User: What surface does this minibinder cover on its target, a DUF4267 domain-containing protein?

Target: MEDRELATLLGWTRIGVGAAFVMAPAKTSKLWMGENVDSVFTRMAGRTLGARDLALGVGLLTAIRRDSPARGWLEAGVLADSVDTFSATVGLRRLPKIRSLLFIAAGAGSVVAGRRLTGSGDLA

Starting binder: SLSARLVSIFGYPIEKALEAILEHPGPEGVLAFQEWVLENGDEIEEAVEEEMEEMERRRRRRQ

Co-folded model of the target and the binder:
């Protein structure tokens, strides 16, 4: 897969995940964390995380479309995904195992993809 | 219109994120969008829920 195509996929993935958390933070968090996590804290945390991912995805796609340097957006996304993946790993013992492992795998894949894109320099 | 409502609901946060990023260089755009989401989160959720309920009503009427 070409770097531009991979970066575009990464951007849309961040938009999709971000939009899910922004539009339905409690339901999206329930999908990851299991039952009945609807609280003010969960909604605020979900909205914050969703807005972060959505904005990072939009920023990345905008940079790609304008042929502007995308490195900052890629690096910010790698940091965000790394923190999320680490948090899911630390929380694995208190969260649904299968869902958490899928989340961790997806996050790790996203980190690897972002690291590859920043390392290649084609989009920098 | 309700048929455009699903596209509007999904596209509206995207449009607001784009506005924030274009108006505020760098990390300020991300923060501006986060603030908008936190200020309007209840309204966004209500709009999504109402649209989902309307889609369900249309589906049941067709059955």
């Amino acid at each position: 897969m070409e770097d531009r195509e991979l970066a575009t996929l990464l951007g849309w993935t961040r938009i999709g995940v971000g939009a899910a958390f922004v539009m339905a933070p409690a339901k999206t968090s329930k999908l990851w964390m299991g039952e009945n996590v609807d609280s003010v804290f969960t909604r605020m945390a979900g909205r914050t995380l969703g807005a972060r991912d959505l904005a990072l995805g939009v920023g990345l796609l905008t940079a790609i479309r304008r042929d502007s340097p995308a490195r900052g957006w890629l690096e910010a996304g790698v940091l965000a995904d790394s923190v999320d993946t680490f948090s899911a790993t630390v929380g694995l013992r208190r969260l649904p195992k299968i869902r958490s492992l899928l989340f961790i795998a997806a996050g790790a894949g996203s980190v690897v993809a972002g690291r590859r894109l920043t390392g290649s320099g084609d989009l920098a | 219109s309700l048929s455009a409502r699903l596209v509007s609901i999904f596209g509206y946060p995207i449009e607001k994120a784009l506005e924030a990023i274009l108006e505020h260089p760098g990390p300020e755009g991300v923060l501006a969008f986060q603030e908008w989401v936190l200020e309007n989160g209840d309204e966004i959720e209500e709009a999504v829920e109402e649209e989902m309920e309307e889609m369900e009503r249309r589906r049941r009427r067709r059955q």

Model: It covers a mostly hydrophobic, helical face that includes target Ile15, Val22, Met23, Ala51, Leu54, Ala55, Val58 and Trp73. Two binder helices lay nonpolar side chains across it, while acidic residues on the second meet a basic patch formed by target Lys27, Arg43 and Arg47. All structures and binding effects discussed here are computed, not measured.

User: Taking the best design so far as the incumbent, what does the binder substitution G11E do?

Model: G11E is predicted to strengthen binding, so this mutant becomes the incumbent. Neither Gly11 nor Glu11, in helix 1, keeps a steady contact with the target. The benefit may be indirect, since glutamate favors a helix more than flexible glycine does.

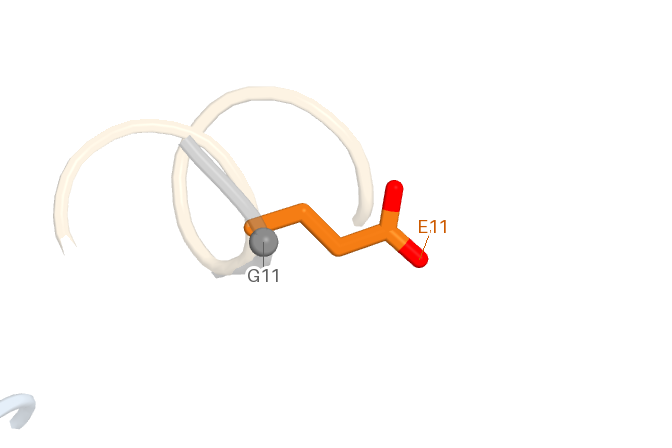
G11E is shown with the old side chain gray and the new one orange; target residues, blue in close-ups, are too distant to appear here. Throughout, dashed lines are the polar contacts of just the one model drawn; the text follows the consensus of the predictions, so the two can differ.

User: What about F33M?

Model: F33M is predicted to weaken binding. Phe33, in helix 2, rests against target Ala51 and Leu54, and methionine keeps both while reaching Ala55. Other contacts form, including binder Ala17 with target Leu54, but binder Val30 trades target Trp73 for Arg52. A flexible chain may fill this site less well than a broad, rigid ring.

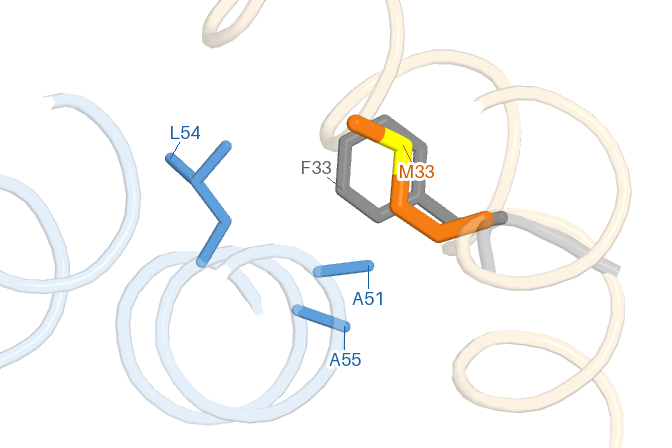
F33M is shown beside target Ala51, Leu54 and Ala55.

User: How does P13V fare?

Model: It is predicted to strengthen binding greatly, and Val13 joins Glu11 in the incumbent. Pro13 lies against target Val22, whereas valine only grazes Val22 and Leu54. Binder Phe10 gains target Ile15, and binder Ala17 eases off target Val58. These shifts hardly explain so large a gain, but removing proline, which interrupts backbone hydrogen bonding, plausibly lets helix 1 settle better.

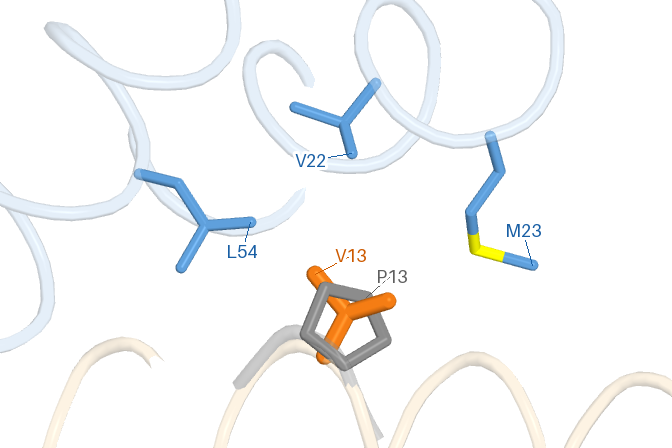
P13V appears with target Val22, Met23 and Leu54.

User: And V13A, F33I and V37I together?

Model: This mutant is predicted to weaken binding severely. In the incumbent, Phe33 covers target Ala51 and Leu54, and binder Val37 fits among target Val22, Arg47 and Ala51. The mutant cannot be placed reliably on the target, so its contacts are unknown, and no single substitution can be blamed.

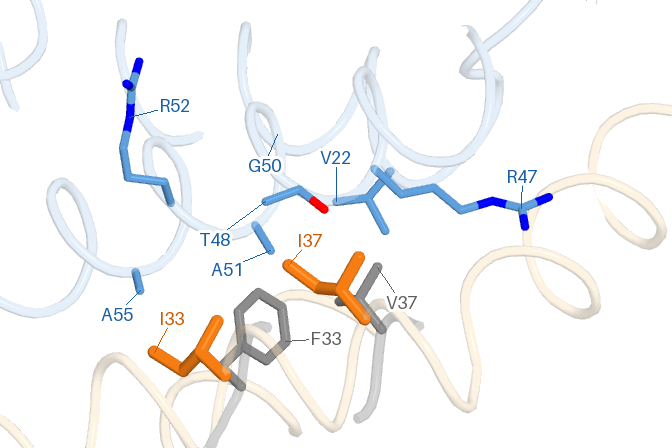
V37I and F33I are overlaid on the incumbent's pose, near target Val22, Arg47, Ala51 and Ala55.

User: What happens with F10I?

Model: Binding is predicted to weaken. Phe10, in helix 1, spans target Ile15, Ala19 and Met23, while isoleucine retains only Met23. Binder Ile21 also loses target Val58. The shorter side chain probably cannot bridge the patch as the ring does.

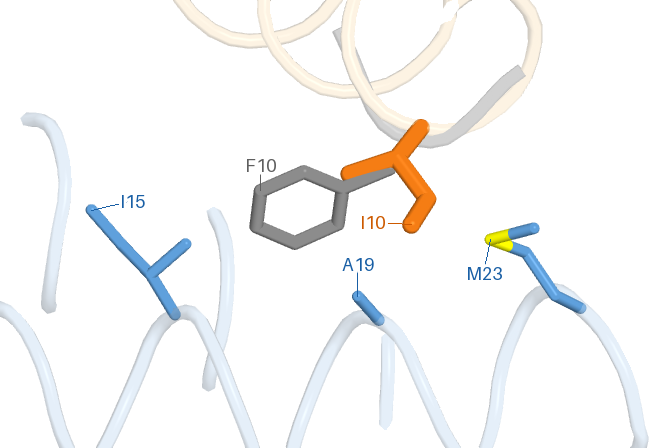
F10I is drawn with target Ile15, Ala19 and Met23.

User: What do A17L, L18F and E45D do in combination?

Model: They are predicted to weaken binding sharply. Binder Ala17 and Leu18 sit by target Val58, while binder Glu45 forms salt bridges with target Arg43 and Arg47. No trustworthy bound arrangement emerges for the mutant. Extra bulk on helix 1 or the shorter acid could contribute, but their effects are not separated here.

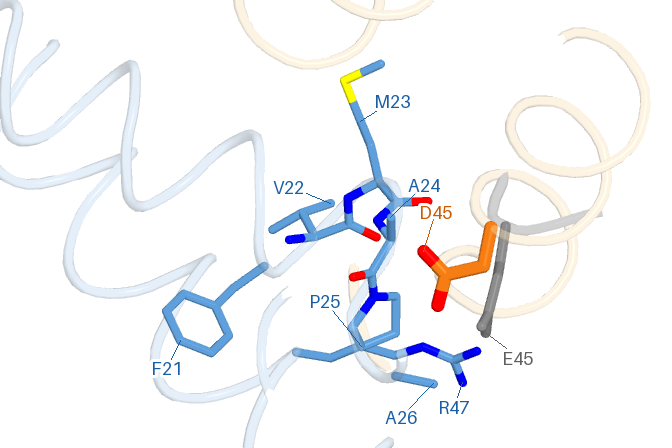
E45D is superimposed on the incumbent's pose, near target Met23, Pro25 and Arg47.

User: What about F33I alone?

Model: F33I is predicted to weaken binding, though less than the triple mutant containing it. Isoleucine keeps target Ala51 but exchanges Leu54 for Ala55. Among other shifts, binder Gln34 loses its hydrogen bond to the backbone of target Thr48, and binder Phe10 loses target Ile15. With methionine also falling short, ring shape seems to matter beyond hydrophobicity.

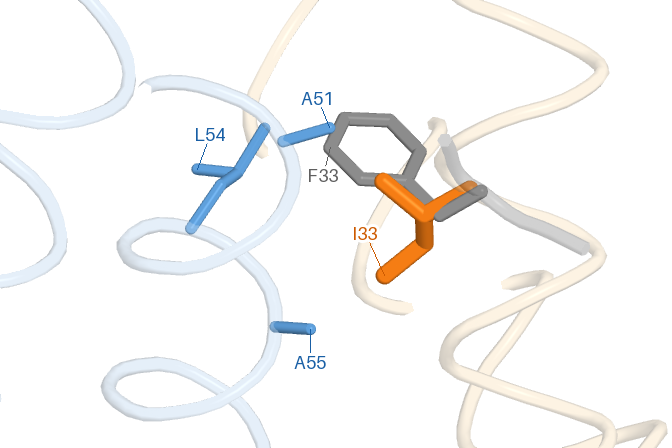
F33I is seen against target Ala51, Leu54 and Ala55.

User: How about I14L, A17I and V48I?

Model: Together they are predicted to weaken binding greatly. In the incumbent, Ile14 meets target Ile15, Ala17 skims target Leu54 and Val58, and Val48 leans on target Met23. The mutant has no dependable placement. All these side chains remain nonpolar, which suggests a problem of shape without revealing where.

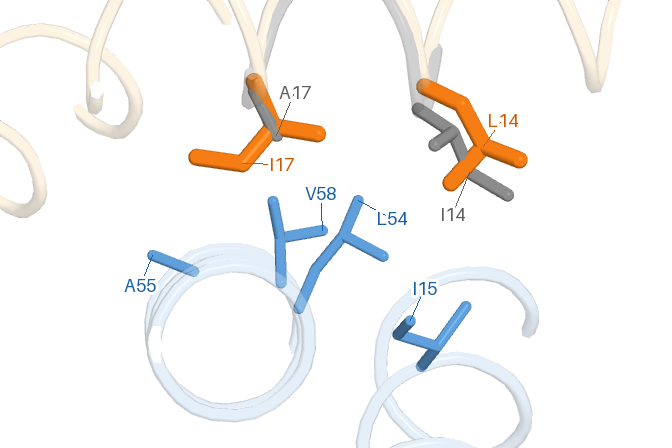
A17I and I14L are shown with target Ile15, Leu54, Ala55 and Val58.

User: What is the effect of V30D?

Model: Binding is predicted to weaken markedly. Val30, in helix 2, nestles against target Ala55 and Trp73, whereas aspartate only brushes target Ala51, Arg52 and Ala55. Binder Gln34 loses target Thr48 and Ala51, and binder Phe10 loses target Ile15. A charge is probably costly in this nonpolar spot, and no salt bridge with Arg52 appears to compensate.

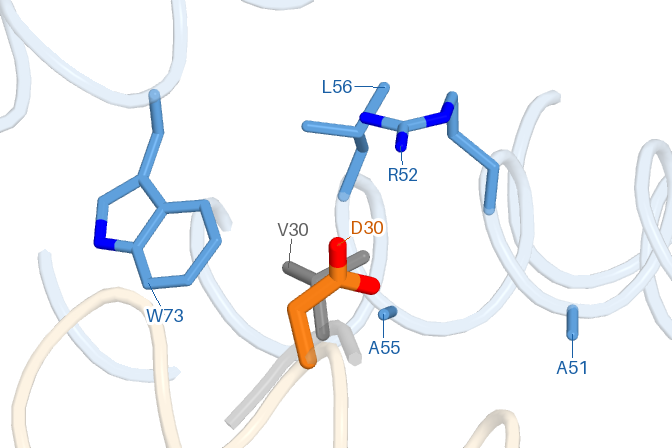
V30D appears among target Ala51, Arg52, Ala55 and Trp73.

User: And E35L?

Model: Predicted binding is essentially unchanged, so the incumbent keeps Glu35. Neither glutamate nor leucine at this helix 2 position steadily engages the target, which may be why swapping a charge for a hydrocarbon matters so little.

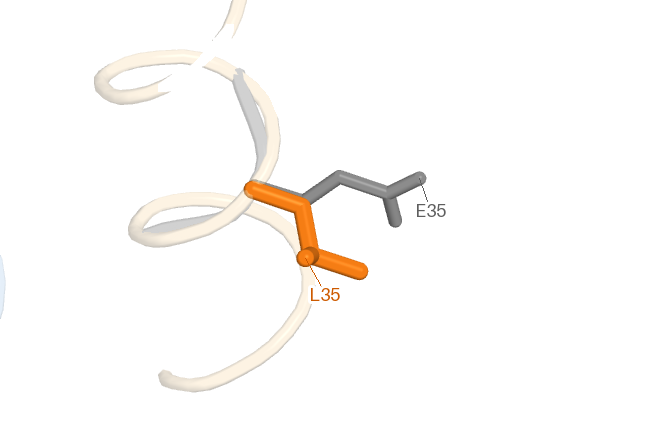
E35L is shown with no target residue near enough to draw.

User: What does E45V do?

Model: E45V is predicted to weaken binding drastically. Glu45, in helix 2, lies against target Pro25 and pairs with target Arg43 and Arg47. With valine, the binder's position becomes uncertain. Losing the negative charge that complements those arginines is a likely cause, perhaps along with losing reach.

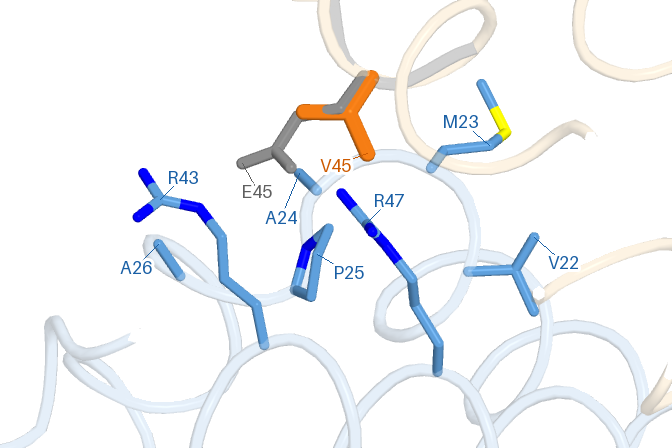
E45V is laid onto the incumbent's pose, beside target Pro25, Arg43 and Arg47.

User: How do V13P, L18R and E23R fare together?

Model: The combination is predicted to weaken binding greatly. Binder Leu18 gives up its nonpolar contact with target Val58, and Arg18 brings a positive charge near target Arg65. Pro13 lightly touches target Val22 and Leu54, as valine does, and binder position 23 stays out of steady contact. Charge repulsion and proline's return to helix 1 are both plausible causes, but neither is isolated.

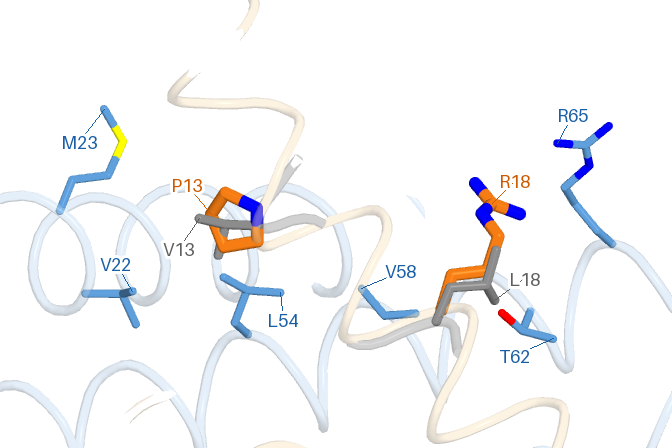
L18R and V13P are drawn with target Val22, Leu54, Val58 and Arg65.

User: What about F10N?

Model: F10N is predicted to weaken binding. Like isoleucine, asparagine holds on to target Met23 but loses Ile15 and Ala19. Since a polar and a nonpolar replacement shed the same contacts, the ring's reach looks like the important property.

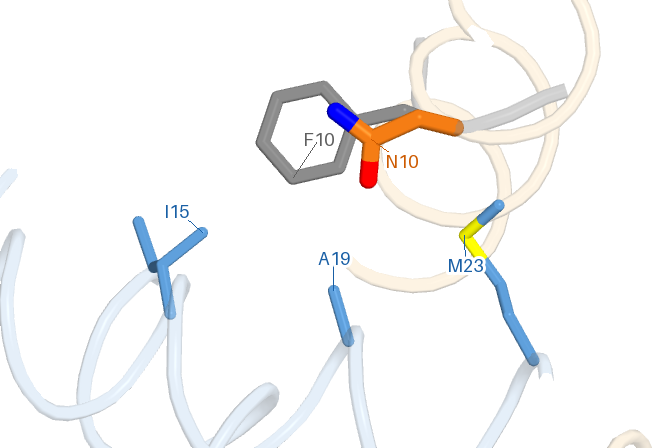
F10N is shown beside target Ile15, Ala19 and Met23.

User: And E45D by itself?

Model: This substitution is predicted to weaken binding, though less than E45V. Aspartate preserves the salt bridges to target Arg43 and Arg47 and the contact with target Pro25, but no longer lies snugly along Arg43. Binder Ile21 also loses target Ala55. Charge seems to do much of the work, with glutamate's extra methylene improving the fit.

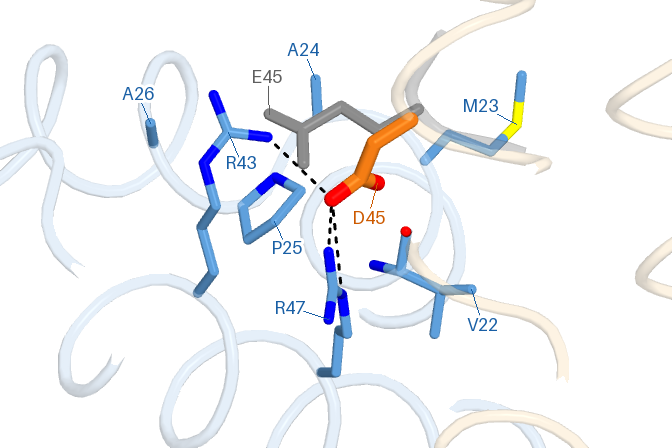
E45D appears with target Pro25, Arg43 and Arg47.

User: What comes of V30W?

Model: It is predicted to weaken binding severely. Tryptophan keeps target Ala55 but meets Arg52 in place of Trp73, and the hydrogen bond from binder Gln34 to target Thr48 disappears. The large ring may disturb the seating of helix 2. Taken with V30D, this suggests a site suited to a small nonpolar residue.

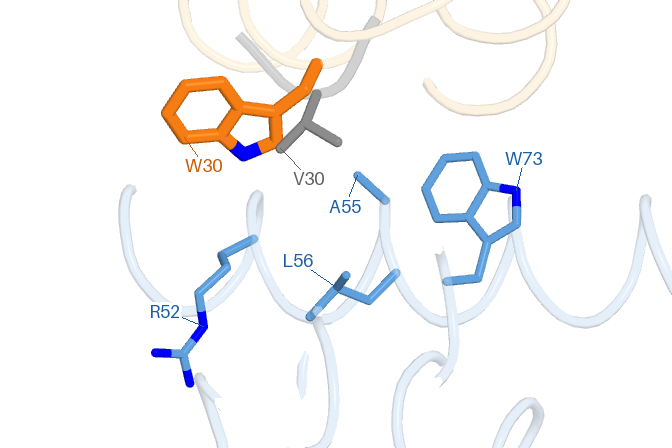
V30W is seen with target Arg52, Ala55, Leu56 and Trp73.

User: What about I21L, L22E and E49M?

Model: This mutant is predicted to strengthen binding and becomes the incumbent. In helix 1, Leu22 only grazes target Arg66, while Glu22 forms a salt bridge with it. Binder Leu21 keeps target Val58 and Trp73 but drops Ala55, and Met49, in helix 2, gives up faint contacts with target Lys27 and Arg43. Binder Val13 settles onto target Val22, while binder Val30 loses target Trp73. The new salt bridge is an appealing explanation, but the credit belongs to the set.

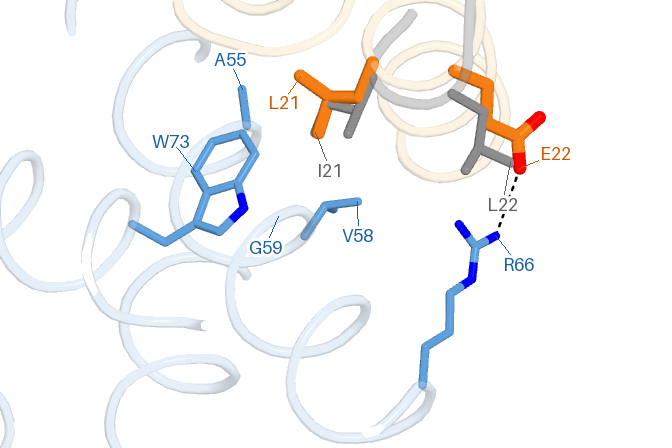
I21L and L22E are shown near target Ala55, Val58, Arg66 and Trp73.

User: How does I14V compare?

Model: It is predicted to leave binding about the same, so Ile14 stays. That helix 1 residue presses against target Ile15, whereas valine only skims target Ile15, Leu54 and Val58. Binder Val13 also loosens from target Val22. The contacts do not explain why these losses cost so little.

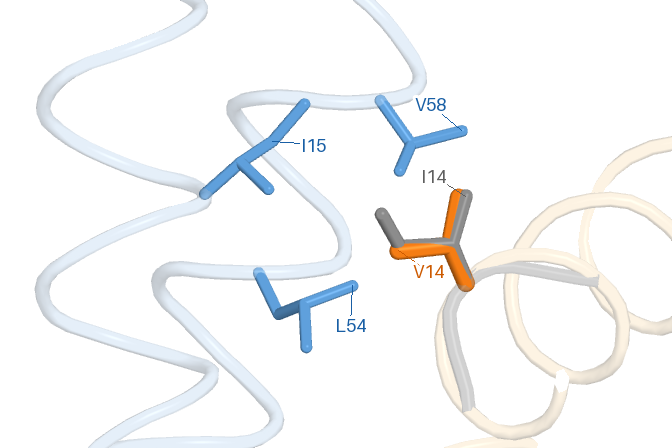
I14V is drawn with target Ile15, Leu54 and Val58.

User: Which design is best overall?

Model: It is the incumbent carrying G11E, P13V, I21L, L22E and E49M, which together are predicted to strengthen binding greatly over the start.

Its sequence: SLSARLVSIFEYVIEKALEALEEHPGPEGVLAFQEWVLENGDEIEEAVMEEMEEMERRRRRRQ

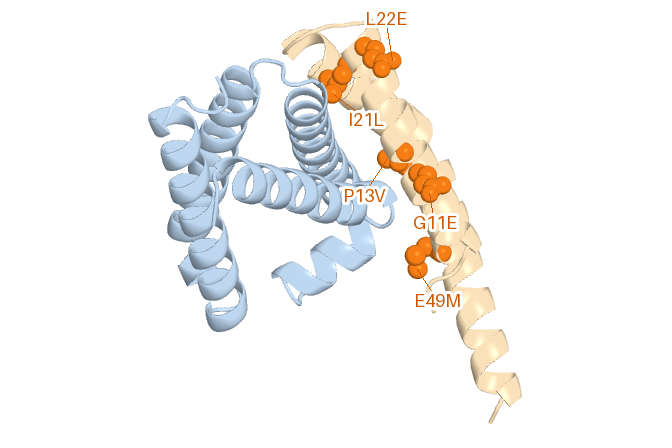
The whole complex is shown with the target pale blue, the binder pale orange and side chains that differ from the start as orange spheres.

User: What does this target want from a binder?

Model: The predictions favor a closely fitted nonpolar face with acids at its edges. On the binder, that means phenylalanine at 10 across target Ile15, Ala19 and Met23, phenylalanine at 33 over target Ala51 and Leu54, and compact valine at 30 against target Ala55. Glutamate at 45 suits target Arg43 and Arg47 better than aspartate, and far better than valine. Binder Glu22 opposite target Arg66 and the hydrogen bond from binder Gln34 to target Thr48 also look useful, though neither is tested alone. Helix 1 does better with glutamate at 11 and valine at 13 than with glycine and proline.

They disfavor replacing the rings at 10 and 33, putting an acid or a bulky ring at 30, and removing the charge at 45. On the weaker evidence of combined substitutions, they also caution against enlarging binder Ala17 or placing a positive charge near target Arg65.